The target was a DUF371 domain-containing protein from Candidatus Woesearchaeota archaeon.

Target sequence: MDKTKHKIQFIAHGHENLLATHPRTFEFTKDKHLTKQGDCIIGVSATFDIDEIKKLGLKDNQKILIEISCNEKSDEITAYYNVGFTNNHEMVIRITDYKDQRTFAVKADKSSLEINRELVEMMKDDKNKIDVLIEKSYL

Starting minibinder sequence: QQQKELERILDYALDMLYDAQHDFLRFIQKQEQEGEGYGKHKNRYERVSELFEELIQKLTKLLQMLRQQNQ

Predicted structure:
């Protein structure tokens, strides 16, 4: 069995209504649709899989690095994993320590509003793929 | 110490309120896509959305005031 899967990797897609202006969270959703009122969503049609995430065996409050890239623009967010994450449709990252079953990670150093604006501009095109890589933080 | 616990509770309330607003908006979007009787209740849905915004603004201000007292 190959042990190189010590990280979470998935894709999402851009959307013309993607604003990324929520002051407390950002989110990936498996929904295809997005209106401008969904200002925490930074990727639609996301391909994450709860079963694959749980197989990694991350411990509660494990410090993680979330790397987001689209069309050669990128950003990095640090946060702390929530072992209670069980939602296979929405993945929410929060700057606070509030946890529910949709909460993938807490104590993030960036919300939607603080994500690099050049990256967000690339995310507004629904033809663009958004690459997400999540791994343990060594710092 | 008691004031820091109040700040934490209020901060959680804000997270829950933003989540409720998000879920409400997604519900309305789904009803519109399915062609259900959304239009006959449009004014009520707009009113609920306005209440979410007002509550968020008031609780955000309250949290700011509590943080100023702790400085």
């Amino acid at each position: 069995m190959d042990k190189t899967k010590h990280k979470i990797q998935f894709i999402a897609h851009g959307h013309e209504n993607l604003l990324a202006t929520h002051p407390r969270t950002f989110e990936f959703t498996k929904d295809k649709h997005l209106t401008k009122q969904g200002d925490c969503i930074i990727g639609v049609s996301a391909t994450f899989d709860i079963d694959e995430i749980k197989k990694l065996g991350l411990k509660d409050n494990q410090k993680i690095l979330i790397e987001i890239s689209c069309n050669e623009k990128s950003d990095e967010i640090t946060a702390y994993y929530n072992v209670g994450f069980t939602n296979n449709h929405e993945m929410v990252i929060r700057i606070t320590d509030y946890k529910d079953q949709r909460t993938f990670a807490v104590k993030a150093d960036k919300s939607s509003l603080e994500i690099n604006r050049e990256l967000v501009e690339m995310m507004k095109d629904d033809k663009n793929k958004i690459d997400v890589l999540i791994e343990k933080s060594y710092l | 110490q008691q004031q820091k616990e109040l700040e934490r509770i209020l901060d959680y309330a804000l997270d829950m309120l933003y989540d409720a607003q998000h879920d409400f908006l997604r519900f309305i979007q789904k009803q519109e896509q399915e062609g259900e009787g959304y239009g006959k209740h449009k004014n009520r849905y707009e009113r609920v959305s306005e209440l979410f915004e007002e509550l968020i603004q008031k609780l955000t201000k309250l949290l700011q005031m509590l943080r100023q007292q702790n400085q």

All structures and binding outcomes here were predicted by computer, not measured.

## Mutant 1: L25Y

L25Y was expected to enhance affinity and became the parent sequence. Leu25, on the binder's first helix, had rested against the target's Gln37, and tyrosine kept that contact. The broad ring may have covered the glutamine side chain better.

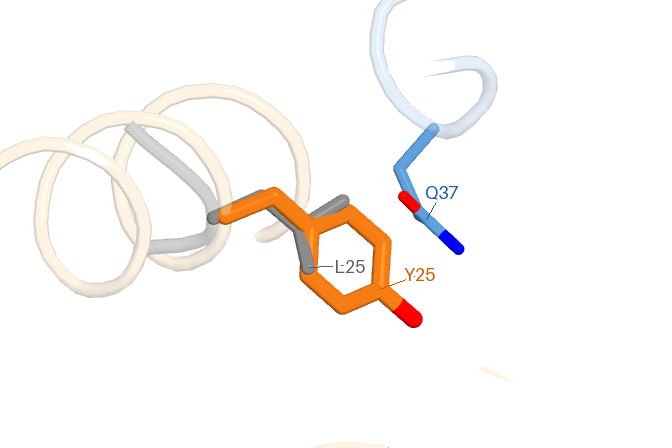
L25Y beside target Gln37, with the old side chain in gray, the new one in orange and the target in blue. Here and below, any dashes link polar atoms that lie close in one sampled model; the text follows the consensus of the predictions, so the two can differ.

## Mutant 2: D15F

D15F was expected to reduce affinity sharply and was discarded. Binder Asp15 had formed a salt bridge with target Arg24, hydrogen-bonded to Thr96 and lain against Thr96 and Tyr98. The mutant could not be placed reliably on the target, probably because a bulky, uncharged ring could not stand in for the small carboxylate.

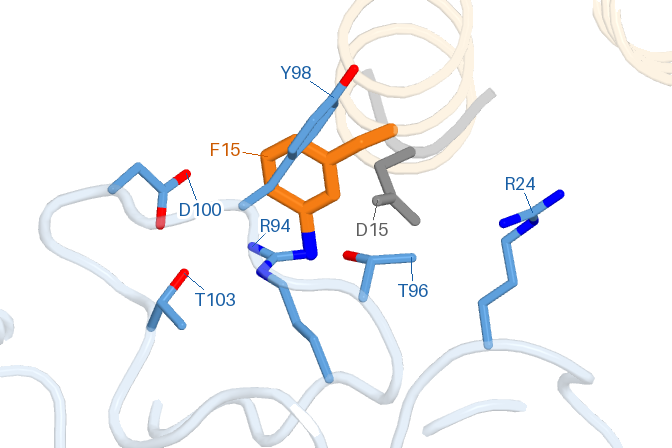
D15F among target Arg24, Arg94, Thr96 and Tyr98.

## Mutant 3: D11E

D11E was expected to leave affinity about the same, so Asp11 stayed. Both acids made a salt bridge and a backbone hydrogen bond with target Arg24, suggesting room for either side-chain length.

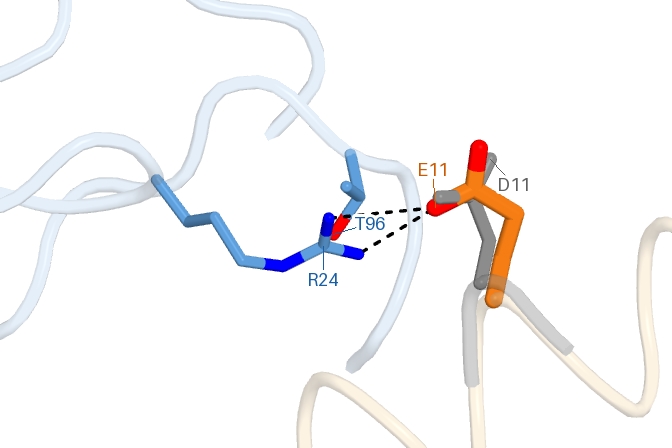
D11E near target Arg24 and Thr96.

## Mutant 4: D23A+M65Q

Little change in affinity was expected from D23A+M65Q, and neither mutation was kept. Binder Asp23 had paired with target Arg102 but also sat near the like-charged Glu90. Alanine removed both the attraction and the repulsion, which may have cancelled out. Position 65, on the second helix, made no lasting target contact with either residue.

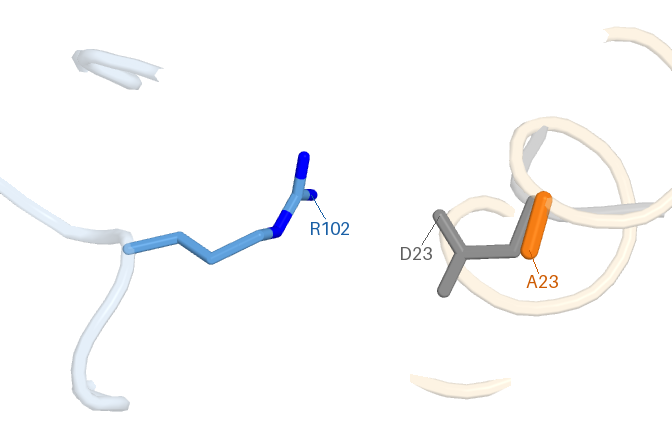
D23A near target Arg102.

## Mutant 5: Y12R+K30Y

Y12R+K30Y was expected to enhance affinity, and both mutations entered the parent sequence. Binder Tyr12 had hydrogen-bonded to target Asp97 and leaned on Asp97 and Tyr98. Arginine stayed against Tyr98 and formed a salt bridge with Asp97, which lost its bridge to binder Arg8.

Neither residue at position 30 held a stable contact in this comparison, but binder Gln29 gained packing with target His33 and a hydrogen bond to the Thr35 backbone. The new charge pair was a plausible contributor, though neither mutation was tested alone.

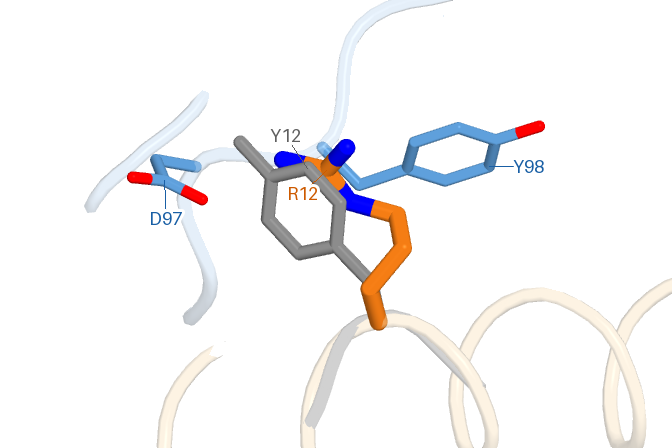
Y12R beside target Asp97 and Tyr98.

## Mutant 6: Y25F+Y30D

Y25F+Y30D was expected to reduce affinity and was dropped. Phenylalanine still lay against target Gln37, and position 30 had no persistent contact before or after, so the contacts did not explain the decline. The missing hydroxyl or a new negative charge near target Asp31 could have contributed.

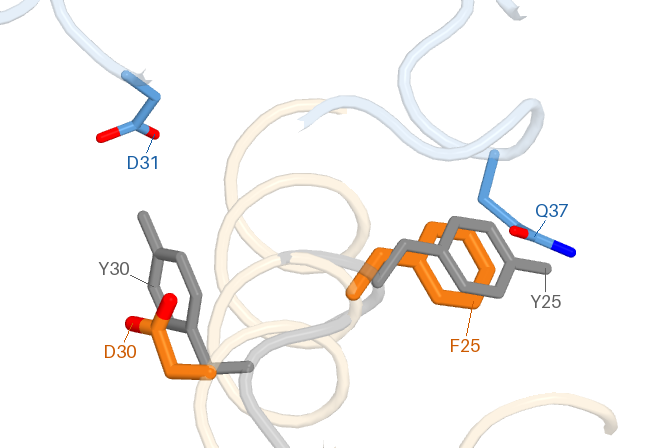
Y25F+Y30D with target Asp31 and Gln37.

## Mutant 7: Y25M+R26T

A large reduction in affinity was expected for Y25M+R26T, leaving the parent sequence unchanged. Methionine preserved the contact with target Gln37. Threonine lost Arg26's salt bridge and packing with target Asp31, along with its hydrogen bond to the His33 backbone.

Binder Gln29 also lost its His33 contact and its bond to the Thr35 backbone, while binder Asp19 gained packing with Arg102. Removing the long, positive arginine seemed the likelier cause, although Y25M may have shared the blame.

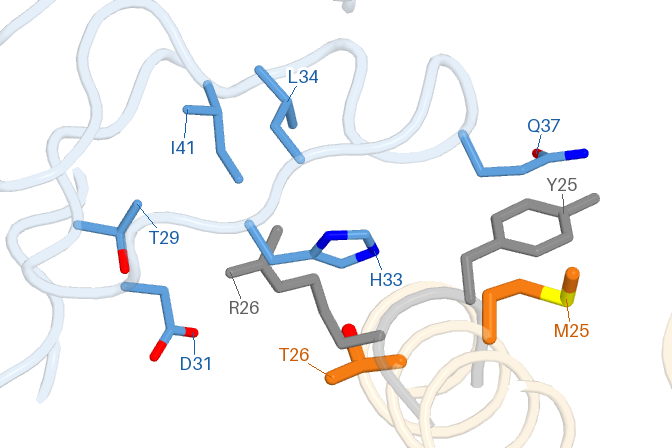
Y25M+R26T near target Asp31, His33, Gln37 and Ile41.

## Mutant 8: Y18I+H22M

Y18I+H22M was expected to reduce affinity greatly and was set aside. Binder Tyr18 had covered the target loop at His22, Pro23 and Arg24. The binder's own His22 had hydrogen-bonded to the target's strand residues Glu27 and Glu90 while touching Cys40 and Ile41. No credible bound arrangement emerged, perhaps because the aliphatic replacements offered neither flat rings nor hydrogen-bond donors.

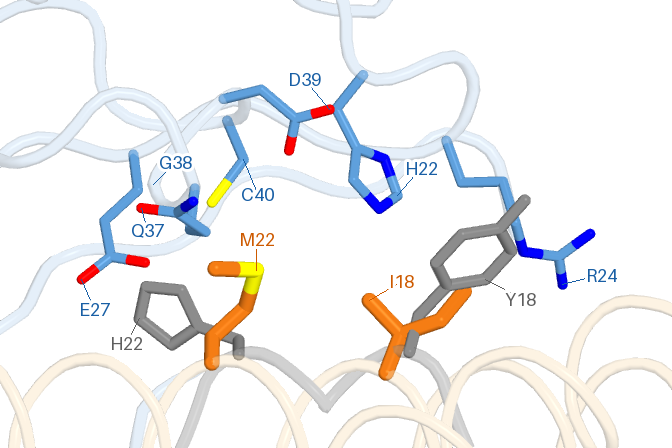
Y18I+H22M among target His22, Arg24, Glu27 and Cys40.

## Mutant 9: D19N+R26S

With D19N+R26S, affinity was expected to fall steeply, and the mutant was rejected. Binder Asp19 had formed salt bridges with target Arg94 and Arg102, despite the nearby Asp100. Neutral asparagine managed only a hydrogen bond to Arg102. Serine lost Arg26's hold on target Asp31 and His33, and binder His22 came away from Cys40 and Ile41. Lost charge pairing at either position could have been responsible.

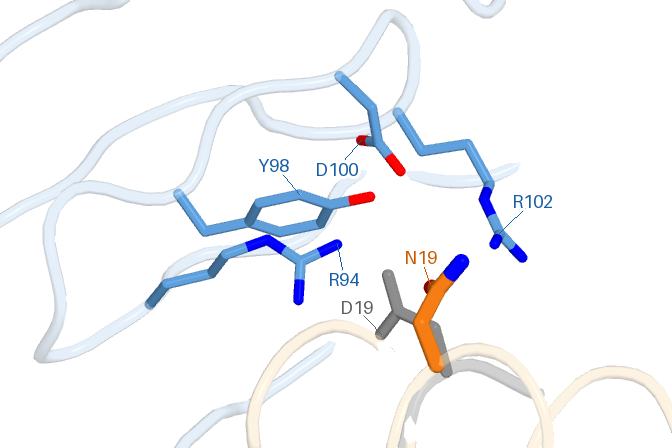
D19N near target Arg94, Tyr98, Asp100 and Arg102.

## Mutant 10: Y18K

Y18K was expected to reduce affinity severely, so Tyr18 remained. Replacing the ring that lay across target His22, Pro23 and Arg24 was enough by itself to leave the binding position uncertain. A flexible lysine probably covered that loop poorly, and its charge may have repelled Arg24.

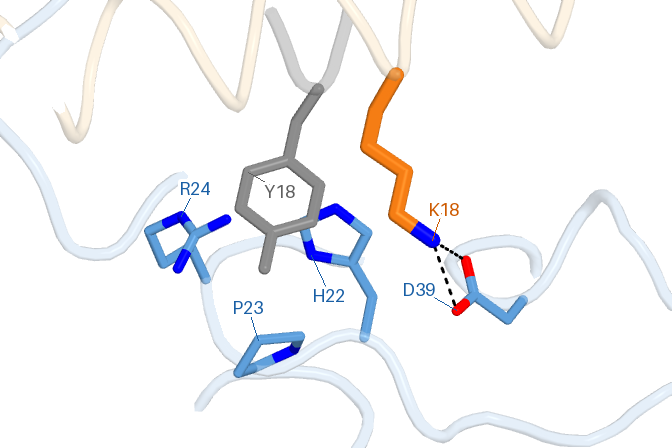
Y18K beside target His22, Pro23, Arg24 and Asp39.

## Mutant 11: L14D

L14D was also expected to reduce affinity greatly and was not adopted. Binder Leu14 had nestled against target Arg24, and with aspartate no dependable complex was predicted. Although an acid can pair with arginine, this position apparently needed nonpolar packing, with binder Asp11 and Asp15 already supplying the charge.

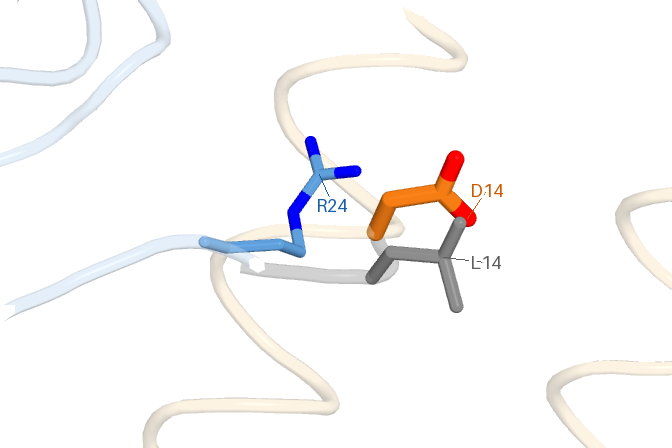
L14D next to target Arg24.

## Mutant 12: Y25P+Q33D

Y25P+Q33D was expected to reduce affinity substantially and was discarded. Proline only grazed target Gln37, and aspartate lost Gln33's packing and hydrogen bond with target His33. Binder His22 lost contact with Ile41, while binder Arg26 and Gln29 lost their bonds to the target backbone. Proline may have distorted the helix, which would fit such widespread losses, but its effect was not isolated.

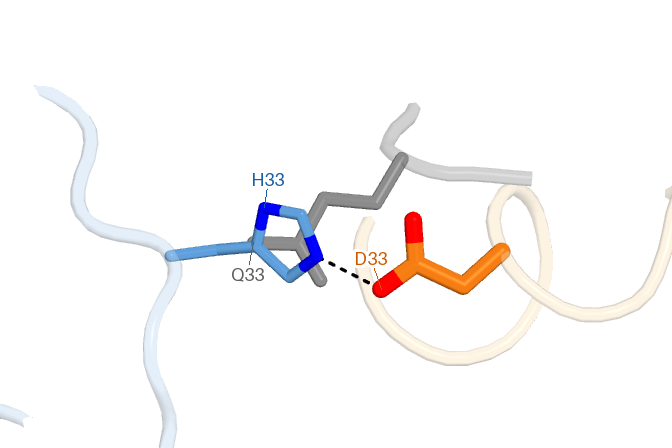
Q33D near target His33, with the old binder overlaid on the new pose.

## Mutant 13: Q33V

Q33V was expected to enhance affinity and was carried forward. Valine gave up glutamine's hydrogen bond to target His33 and brushed that residue only lightly. The contacts did not account for the gain, but the hydrogen bond appeared dispensable.

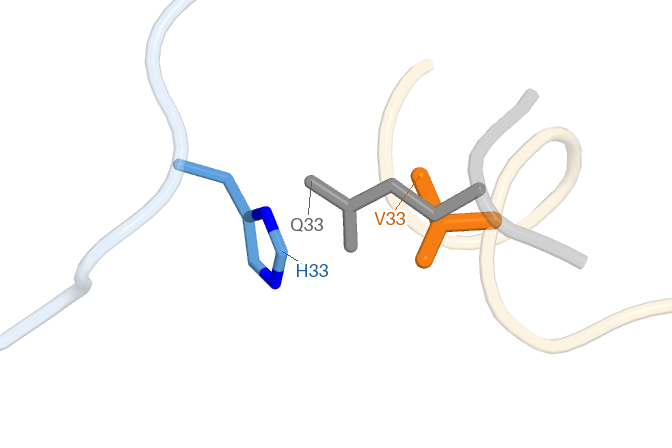
Q33V beside target His33.

## Mutant 14: D15Q+Y18H

For D15Q+Y18H, a major reduction in affinity was expected, and the parent sequence stood. The mutant found no convincing placement on the target. Glutamine removed the charge that had paired with target Arg24, and histidine offered a smaller, more polar ring to the His22–Arg24 loop. Either could have mattered, since both positions had already proved sensitive to single mutations.

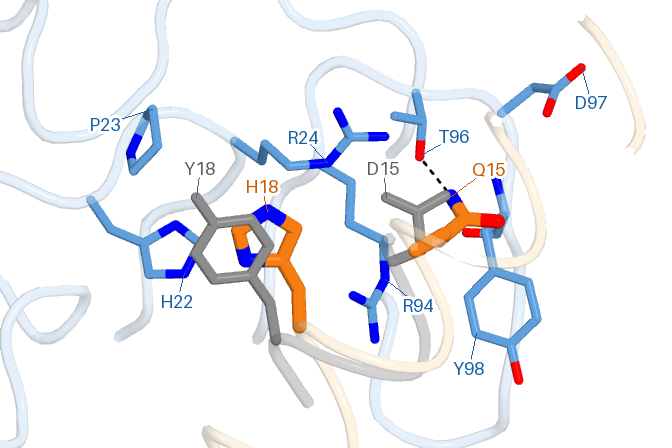
D15Q+Y18H with target His22, Pro23, Arg24, Thr96 and Tyr98.

## Mutant 15: S49F

S49F was expected to reduce affinity and was not retained. Ser49, on the binder's second helix, had made no consistent target contact, whereas phenylalanine reached target Gln37. Binder Tyr25 gained contacts with Gly38 and the Thr35 backbone, binder His22 bonded to Glu90, and binder Asp23 was no longer close to that acid.

However, binder Arg26 lost its packing with Ile41 and its bond to the His33 backbone. The added bulk may have shifted the interface at Arg26's expense.

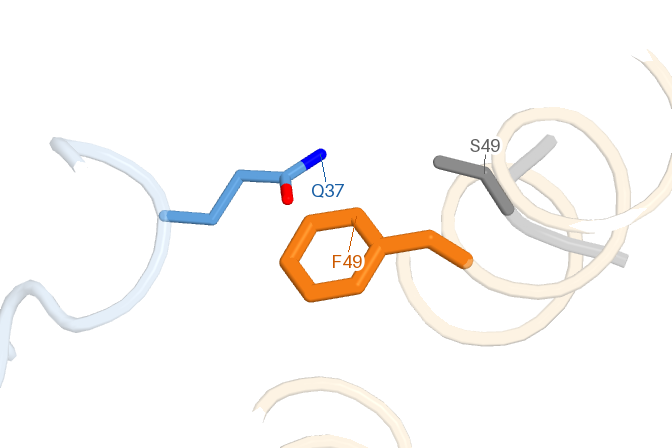
S49F near target Gln37.

## Mutant 16: R12Y+D19N

Reduced affinity was expected for R12Y+D19N, so both mutations were dropped. Tyrosine kept the packing with target Tyr98 but lost the salt bridge to Asp97. Asparagine traded the bridges to target Arg94 and Arg102 for a hydrogen bond to Arg94. Binder His22 gained a bond to Glu90, which apparently did not compensate for the lost charge pairs.

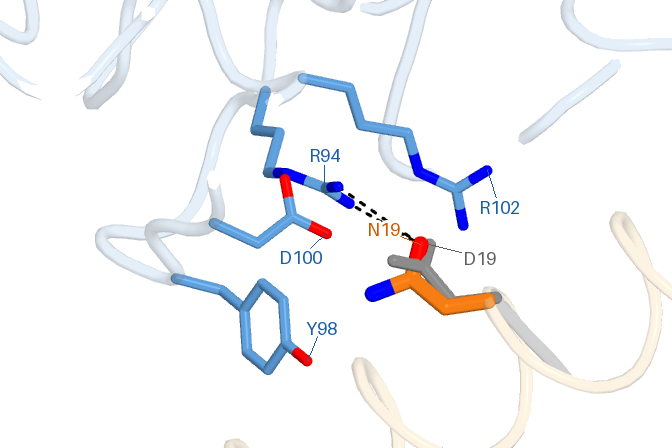
D19N among target Arg94, Tyr98, Asp100 and Arg102.

## Mutant 17: Q21R+Q29L

Q21R+Q29L was expected to enhance affinity and became the parent sequence. Binder Gln21 had lacked a regular partner, while arginine reached target Asp39 to form a salt bridge. Leucine kept Gln29's packing with target His33 and Thr35 but gave up the backbone hydrogen bond. Binder His22 also gained a bond to Glu90. The added charge pair, the more nonpolar packing or both may have helped.

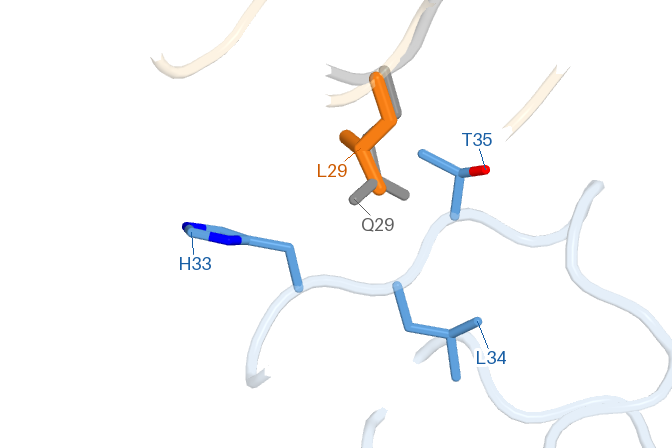
Q29L beside target His33, Leu34 and Thr35.

## Final design

Mutant 17 was the best design overall, with a confidently modelled interface and much higher expected affinity than the starting binder. It carried Y12R+Q21R+L25Y+Q29L+K30Y+Q33V, and in this complex binder Tyr30 lay against target Asp31 and hydrogen-bonded to it.

Final sequence: QQQKELERILDRALDMLYDARHDFYRFILYQEVEGEGYGKHKNRYERVSELFEELIQKLTKLLQMLRQQNQ

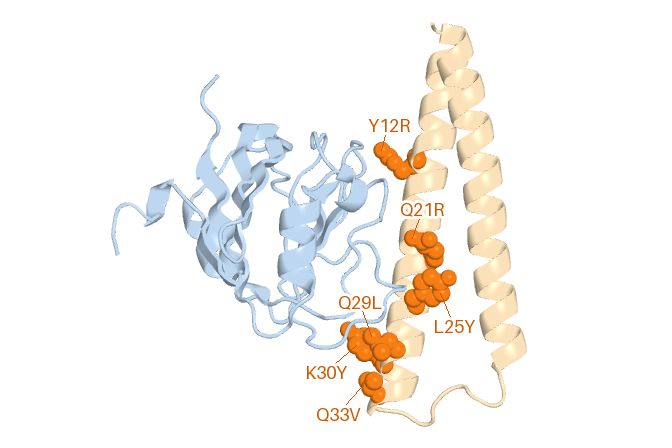
The final complex, with the target in pale blue, the binder in pale orange and side chains that differ from the start as orange spheres.

## What the target wanted

The predictions favored a single helix face carrying the interface, anchored around target Arg24. There the binder needed nonpolar Leu14, a small acid at 15 and a broad aromatic ring at 18, while either acid served at 11.

Elsewhere, the favored designs matched the target's charges: binder Arg12 with Asp97, Asp19 with Arg94 and Arg102, Arg21 with Asp39, and Arg26 with Asp31. Binder His22 offered hydrogen bonds to Glu27 and Glu90. These preferences were less certain because they came from paired mutations. Toward the helix's end, the predictions favored Tyr25 against target Gln37 and Val33 near His33, with Leu29 and Tyr30 also in the best design. Binder positions 23 and 65 appeared tolerant.

The changes to avoid were charge at 14, a bulky ring at 15 or 49, and loss of the tyrosine at 18. Neutralizing Asp19, shortening Arg26 and placing proline within the helix also featured only in mutants with lower predicted affinity.